# Fitting a nanobody to a STAS/SEC14 domain

Burying a greasy surface is favorable, but burying a charge without a partner is costly. The site on this target, a STAS/SEC14 domain-containing protein from Pseudomonadaceae, posed both problems, with glutamates set among aromatic and aliphatic side chains. All structures and outcomes described here were computed, and none was measured.

Target sequence: MFHVTRIGDKRIDVDFSGKLDSNEMRFALDELMRKSEGITHGQMLFRVGDFDMPTLGAVGVELSRIPQMFRFMRRFDRCAVVCAKEWVRKASEIEGALIPGLTVRAFDQHQSTEAHDWLEGAL

Starting nanobody: QVQLVESGGGLVQPGGSLRLSCAASGFPFRYYFMYWVRQAPGKGPEWLSHMNPDGSQKKYTDSVKGRFTISRDNAKNTLYLQMNSLKPDDTAVYYCVAKGFLGFTLPYWGQGTQVTVSS

Predicted starting complex, target first:
């Protein structure tokens, strides 16, 4: 499952769990682009539940969209990643440090309030 | 600087085996998804196998299932591909690829190692 919710003019919330095939990955990336249209200096909450690795076909879709995804992330100043798995949290912050203009901070499943506060009180 | 260096390729007879290695440096290997990709002459890239950072999940394309085994050693920053029952159709350059979880940055690619399967 990959669900994108637009919260006002500058925020999206993304819920991810399960396994994505090629069609599901294409739809998910299209939804990210569509639901973030017009956002600048935005905020993203990315909640990661239990998931399996995507199909190799889905990885191919993701890789074909990297230029679009790079432009997509420039719409946001902050991304909070909420996940129970430590390696997901670490990997997210490590990759985020490579993206100019974006701050990625990870939180565990018991820190949802802290994640929301960080996004809202960011300034 | 990031490096991925493949090794272990070579010439092998049909039915033979090879073990490829990919030595990684310059990035936190243990937090990256790792992939094996091959490209045969005149063909597009074929994504063969991948595994998650902690090694608990692995995926294979149908053409190599049961013959190839992906593994990683996070202590040695090394990815492996054990290739058994090799066929002439497995002849290709084999690449190691590293990708972050979020997928917002370009993946890292090795330079490749040649595998040739021929009688």
């Amino acid at each position: 499952m990959f669900h994108v919710t637009r919260i006002g003019d500058k925020r999206i919330d993304v819920d991810f769990s399960g396994k994505l095939d090629s069609n599901e990955m294409r739809f998910a990336l299209d939804e990210l682009m569509r639901k973030s249209e017009g956002i600048t200096h935005g905020q993203m909450l990315f909640r990661v539940g239990d998931f399996d690795m995507p199909t190799l076909g889905a990885v191919g879709v993701e890789l074909s969209r990297i230029p679009q995804m790079f432009r997509f992330m420039r719409r946001f100043d902050r991304c909070a990643v909420v996940c129970a798995k430590e390696w997901v949290r670490k990997a997210s912050e490590i990759e985020g440090a490579l993206i100019p203009g974006l701050t990625v901070r990870a939180f565990d499943q018991h820190q949802s309030t802290e994640a929301h506060d960080w996004l809202e009180g960011a300034l | 600087q990031v490096q991925l260096v493949e090794s272990g390729g070579g010439l092998v007879q049909p039915g033979g085996s090879l073990r490829l290695s990919c030595a990684a440096s310059g990035f936190p290997f243990r937090y990256y998804f790792m992939y094996w990709v091959r490209q045969a002459p005149g063909k597009g890239p074929e994504w063969l196998s991948h595994m998650n950072p902690d090694g608990s999940q692995k995926k294979y394309t149908d053409s190599v299932k049961g013959r190839f085994t992906i593994s990683r050693d996070n202590a040695k920053n090394t990815l492996y591909l054990q290739m058994n029952s090799l066929k002439p159709d497995d002849t290709a350059v084999y690449y190691c690829v590293a990708k972050g979880f979020l997928g917002f940055t370009l993946p890292y690619w090795g330079q490749g190692t040649q595998v040739t399967v021929s009688s």

Numbering runs sequentially along each chain, without an antibody scheme. Mutations always refer to the binder, whose binding loops are CDR1, CDR2 and CDR3. Each round began from the reference, meaning the best design up to that point.

## CDR3 and its neighboring loops

Round 1 made F101K, L102K and F104V in CDR3, and was predicted to leave the binder far less able to bind. In the reference, F101 lay against target V48, F51, W87 and V88, L102 against target F46 and S92, and F104 against target M69, M73 and I99. The variant could not be placed reliably. Burying lysines in such oily surroundings was probably costly, as was shrinking F104.

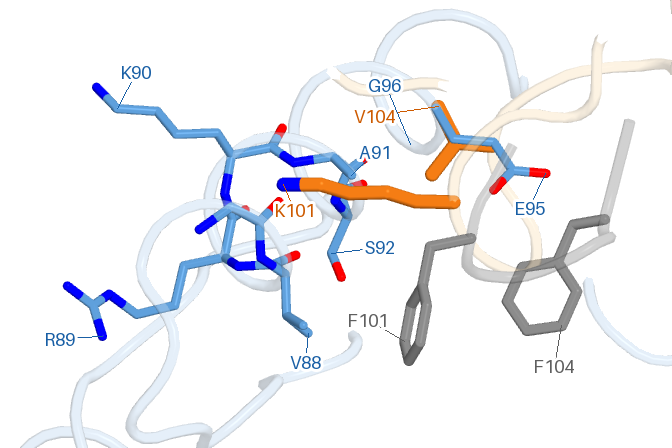
F101K and F104V laid onto the earlier pose near target W87, V88 and E95, with old side chains gray, new ones orange and target residues blue. These views use one predicted model apiece and draw its polar contacts as dashes; the text follows the consensus of the predictions, so the two can differ.

Round 2 combined P28I in CDR1, P53M in CDR2 and K99N in CDR3, probably giving a much weaker binder than the reference. The prolines had touched target I94 and W87, respectively, and K99 had formed a salt bridge with target E62. No dependable pose emerged. Neutral asparagine cannot replace that charge pairing, and removing prolines may have loosened the loops.

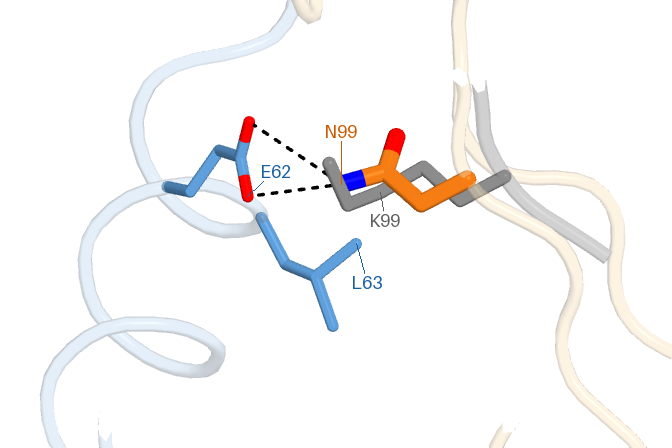
K99N with target E62 and L63.

Round 3 paired F33N in CDR1 with T105V in CDR3, and predicted affinity was similar. N33 kept the ring's contact with target M53 but lost target W87. Valine, lacking threonine's hydroxyl, still touched target E95 but gave up the hydrogen bonds to it. These losses were apparently tolerated or offset, and the reference stayed.

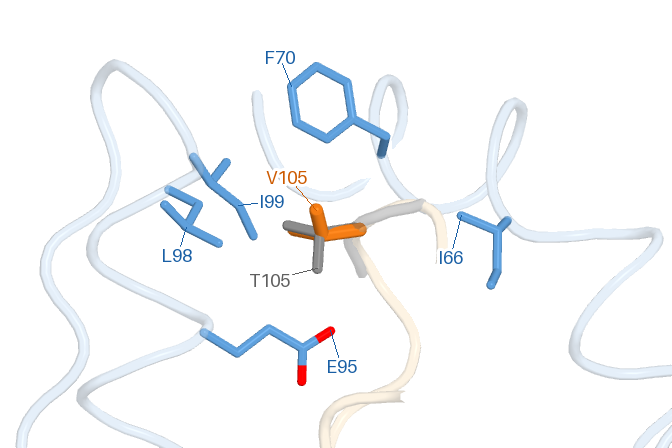
T105V with target E95, L98 and I99.

Carrying T105I and P107V in CDR3, the round 4 binder was probably weaker than the reference. I105 traded target E95 and I99 for F70, while V107 kept target L63 but lost I66. Binder F104 also lost target M73 and its backbone hydrogen bond to E95, suggesting that the loop had shifted.

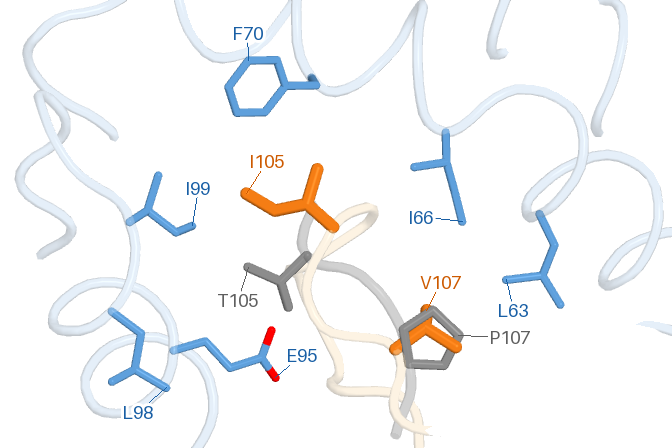
T105I and P107V with target L63, I66, F70 and E95.

## The surfaces around target W87 and M53

Round 5 introduced N52L and P53F in CDR2 with L102F in CDR3, which was expected to impair binding severely. N52 had rested on target M53, binder P53 on target W87, and L102 on target F46, S92 and E95. The model found no convincing arrangement. Every replacement was greasy but bulkier, so crowding was a plausible cause.

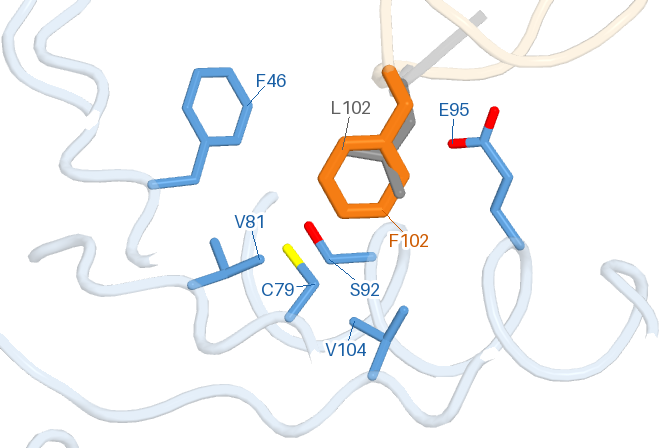
L102F with target F46, S92 and E95.

Round 6 made Y31S and Y35T in CDR1 along with F101S, probably yielding a far weaker binder. Y31 had covered the target helix at W87, K90, A91 and I94, and Y35 had touched target V59. No trustworthy pose remained. Small hydroxyl-bearing residues presumably could not supply the surface of these tyrosines and F101.

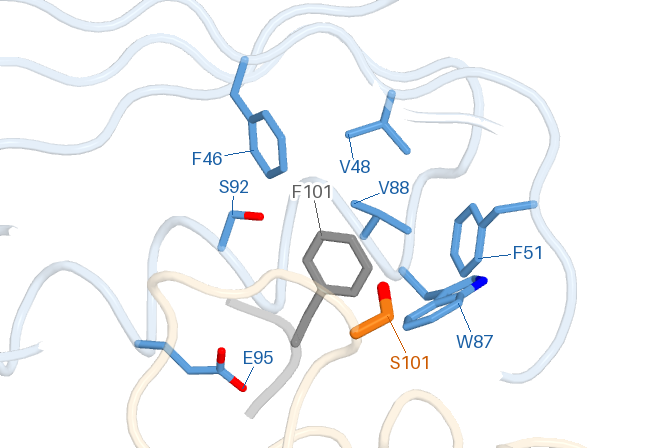
F101S with target V48, F51, W87 and V88.

For round 7, with Y32L in CDR1 plus F101M and L102I, computed affinity was much lower. Y32 had only grazed the target, and L32 made no steady contact. M101 lost target V48, I102 lost target S92, and the backbones of binder F104 and T105 no longer bonded to target E95. Since the replacements were all hydrophobic, shape seemed to matter as well as greasiness.

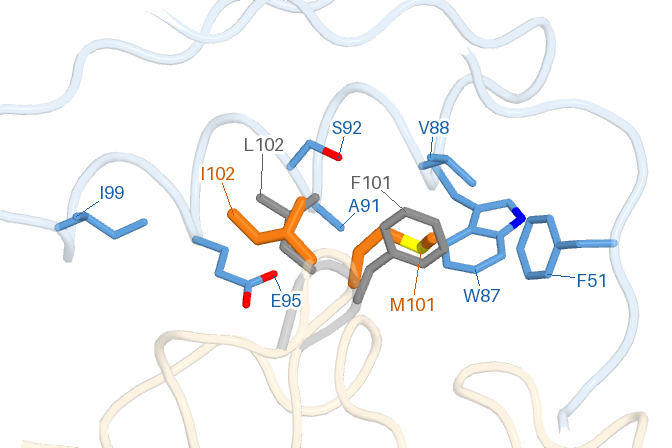
F101M and L102I with target F51, W87, S92 and E95.

With D54W, Q57W and K59W in CDR2, the round 8 binder was probably much weaker. D54 had brushed target W87, Q57 had hydrogen-bonded to the backbone of target M53, and K59 had touched M53 while sitting near the like charge of target K19. The variant's position was unresolved. Any relief from repulsion may have been outweighed by crowding so many large rings into one loop.

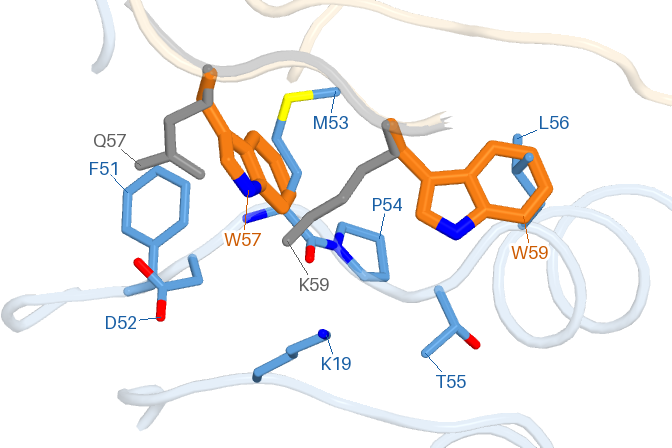
Q57W and K59W laid onto the earlier pose near target K19 and M53.

Round 9, comprising Y31K, Q57E and F101V, was predicted to reduce binding sharply. No reliable complex was available to inspect. The mutations removed rings that had flanked target W87, and replaced the Q57 amide with a carboxylate that cannot normally donate a hydrogen bond. Any of these could have contributed.

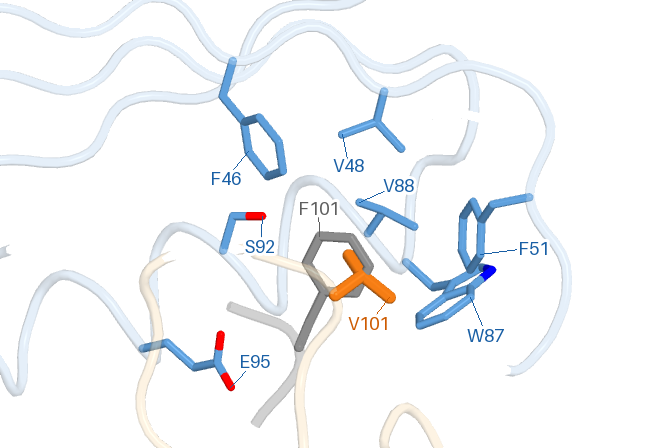
F101V with target V48, F51, W87 and V88.

Round 10 joined Y35H to P53D, and the result was probably a far weaker binder. The original residues had met target V59 and W87, respectively, and the variant had no well-defined pose. More polar groups may have paid to shed water against these nonpolar partners.

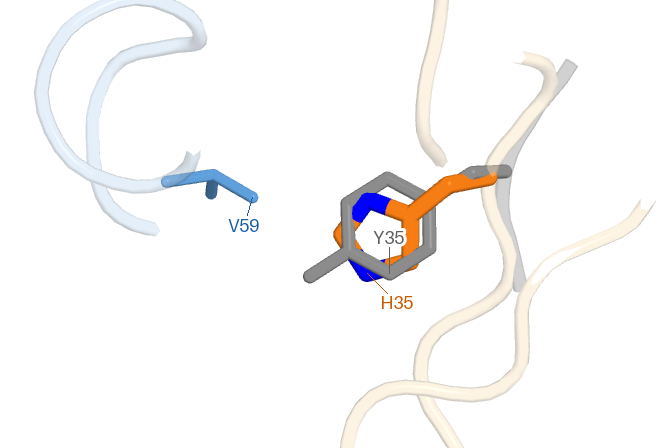
Y35H with target V59.

Round 11 tested F101V alone, and predicted affinity was lower. Valine retained target W87 and the backbone bond to E95, and picked up A91 and S92, but no longer reached V48, F51 or V88. Binder Q57 also lost target M53. This isolated mutation suggested that the pocket needed phenylalanine's reach.

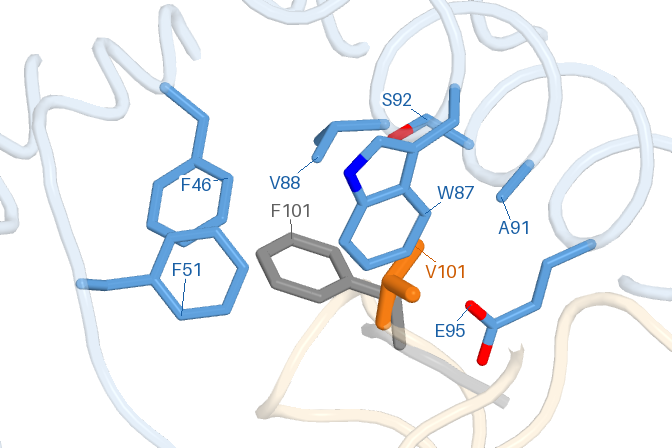
F101V with target F51, W87, V88, A91 and S92.

## CDR2 and the edges of CDR3

Carrying H50W in CDR2 and L106E in CDR3, the round 12 binder was probably stronger, and it became the reference. Tryptophan gave up histidine's hydrogen bond to the backbone of target P54 but spread across M53, P54, L56 and V59. E106 touched target I66 as leucine had, and binder T105 gained target L98. Broader nonpolar coverage may have helped, though neither mutation was tested alone.

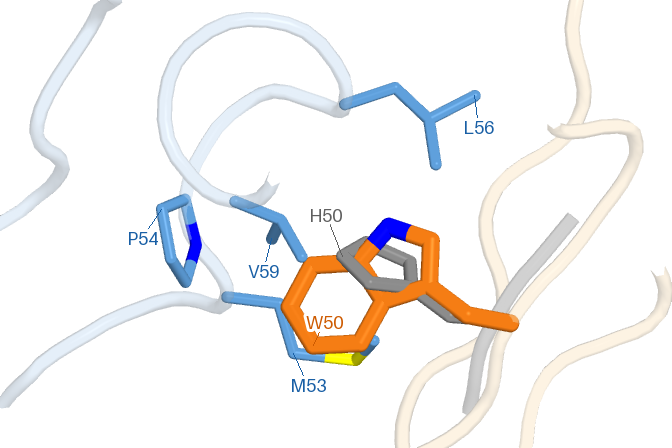
H50W with target M53, P54, L56 and V59.

Round 13 made W50I and N52G in CDR2, which was expected to leave binding about the same. I50 kept only target M53 and L56, G52 scarcely reached M53, and binder Q57 lost its hydrogen bond. The large ring thus looked dispensable, but the reference was unchanged.

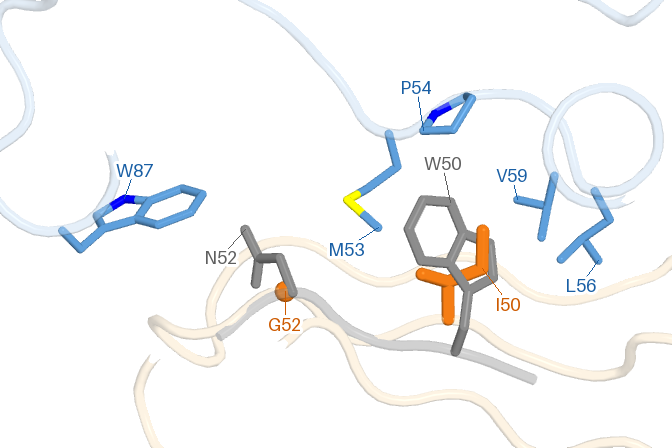
W50I and N52G with target M53, P54, L56 and V59.

Round 14 combined W50H and K59S in CDR2 with G100L in CDR3, probably producing a stronger binder than the reference. The restored histidine touched target M53 and L56, and serine removed the positive charge near target K19. Where glycine had hardly met target E95, leucine lay against A91, I94 and E95. Binder F101 gained target F16 but lost its backbone bond to E95. Less repulsion and better helix coverage were both plausible causes, and all three mutations were carried forward.

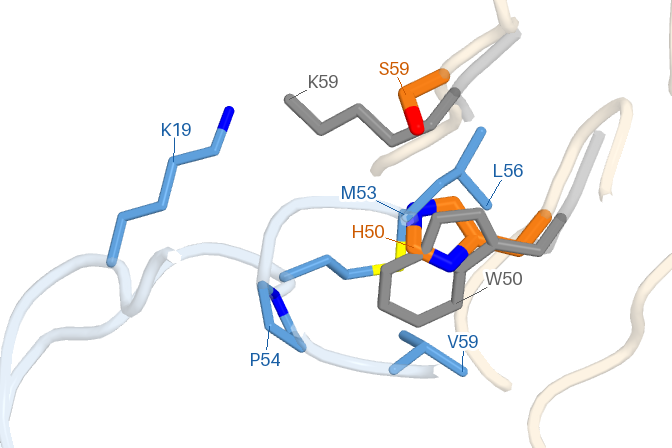
W50H and K59S with target K19, M53 and L56.

## The target helix from W87 to E95

In round 15, Y31D in CDR1 and L100M in CDR3 gave a much lower predicted affinity. M100 kept leucine's partners, whereas D31 held only target I94, abandoning W87, K90 and A91. Binder P28 also lost I94. The contacts pointed toward the missing tyrosine, although the pairing left that unproven.

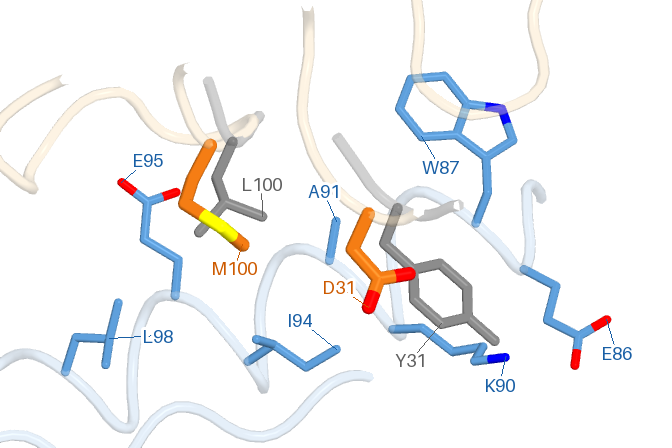
L100M and Y31D with target W87, K90, A91 and I94.

With P53N in CDR2 and F101I and G103I in CDR3, the round 16 binder was probably far weaker. N53 still touched target W87, but I101 fell short of target F16 and V48. I103 lost glycine's backbone bond to target E95 and only skimmed L29, L32 and E62. An underfilled pocket and a distorted turn were both possible explanations.

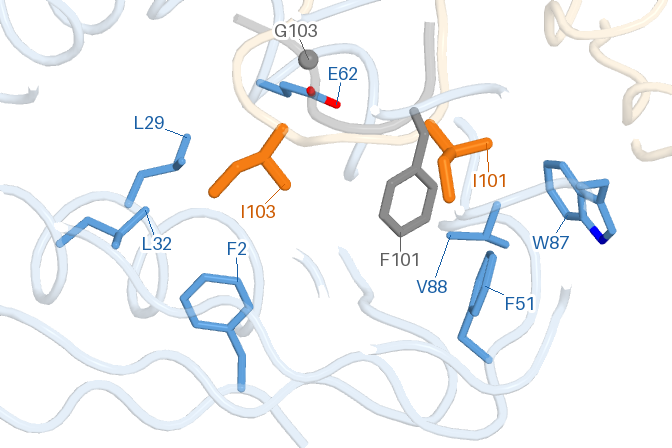
F101I and G103I with target L29, F51, E62 and W87.

Round 17 made F33N alone in CDR1, which was predicted to improve binding, and it was kept. Asparagine retained target W87 and released M53. Binder Y35 gained target L56 and F101 recovered its bond to E95, while Y31 lost target W87 and A91, and H50 lost L56. This mixed exchange did not clearly explain the gain. The similar outcome to the reference in round 3 had come with T105V and a different background, so the benefit may have depended on context.

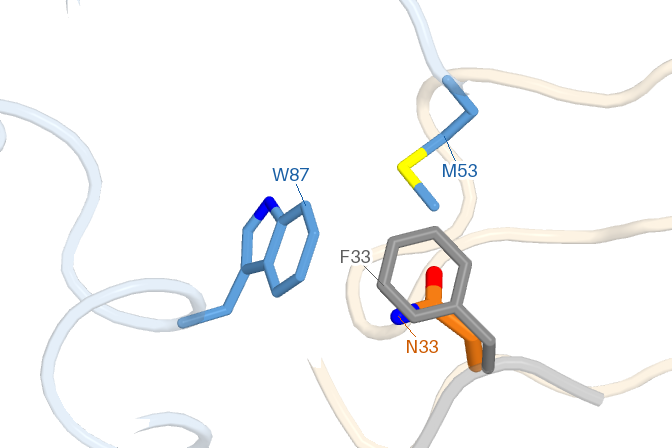
F33N with target M53 and W87.

## The interface as a whole

The best design carried F33N, K59S, G100L and L106E. It had a confidently modelled interface and was predicted to bind far better than the start.

Its sequence: QVQLVESGGGLVQPGGSLRLSCAASGFPFRYYNMYWVRQAPGKGPEWLSHMNPDGSQKSYTDSVKGRFTISRDNAKNTLYLQMNSLKPDDTAVYYCVAKLFLGFTEPYWGQGTQVTVSS

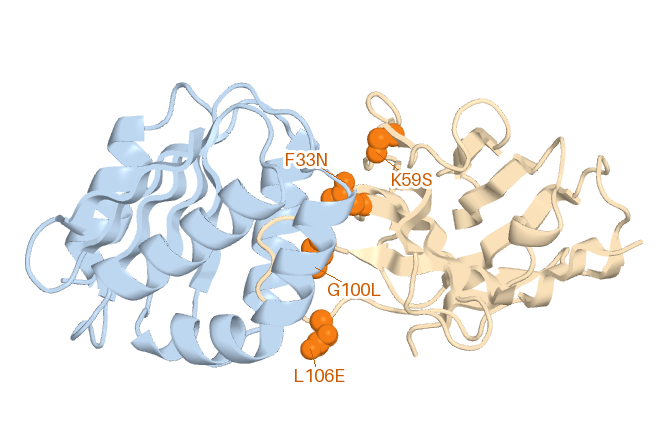
The whole final complex, with the target pale blue, the binder pale orange and side chains that differ from the start as orange spheres.

The predictions favored a hydrophobic CDR3 with a well-fitted backbone. Binder F101 filled the pocket of target F16, V48, F51, W87 and V88, L102 met target F46, and F104 covered target M69, M73 and I99. The backbone from 101 to 105, including G103, hydrogen-bonded to target E95, while binder K99 paired with target E62. Of these side chains, F101 had the most direct support.

Around that core, the models favored tyrosine at binder 31 and leucine at 100 against the target helix, with Y35 and framework W47 over target L56 and V59. Small polar residues suited 33 and 59, position 50 accepted varied shapes, and 106 tolerated glutamate. The predictions argued against shrinking F101 and, less directly because mutations came together, against charging the CDR3 pocket residues, replacing Y31 or P53, or crowding CDR2 with several large rings.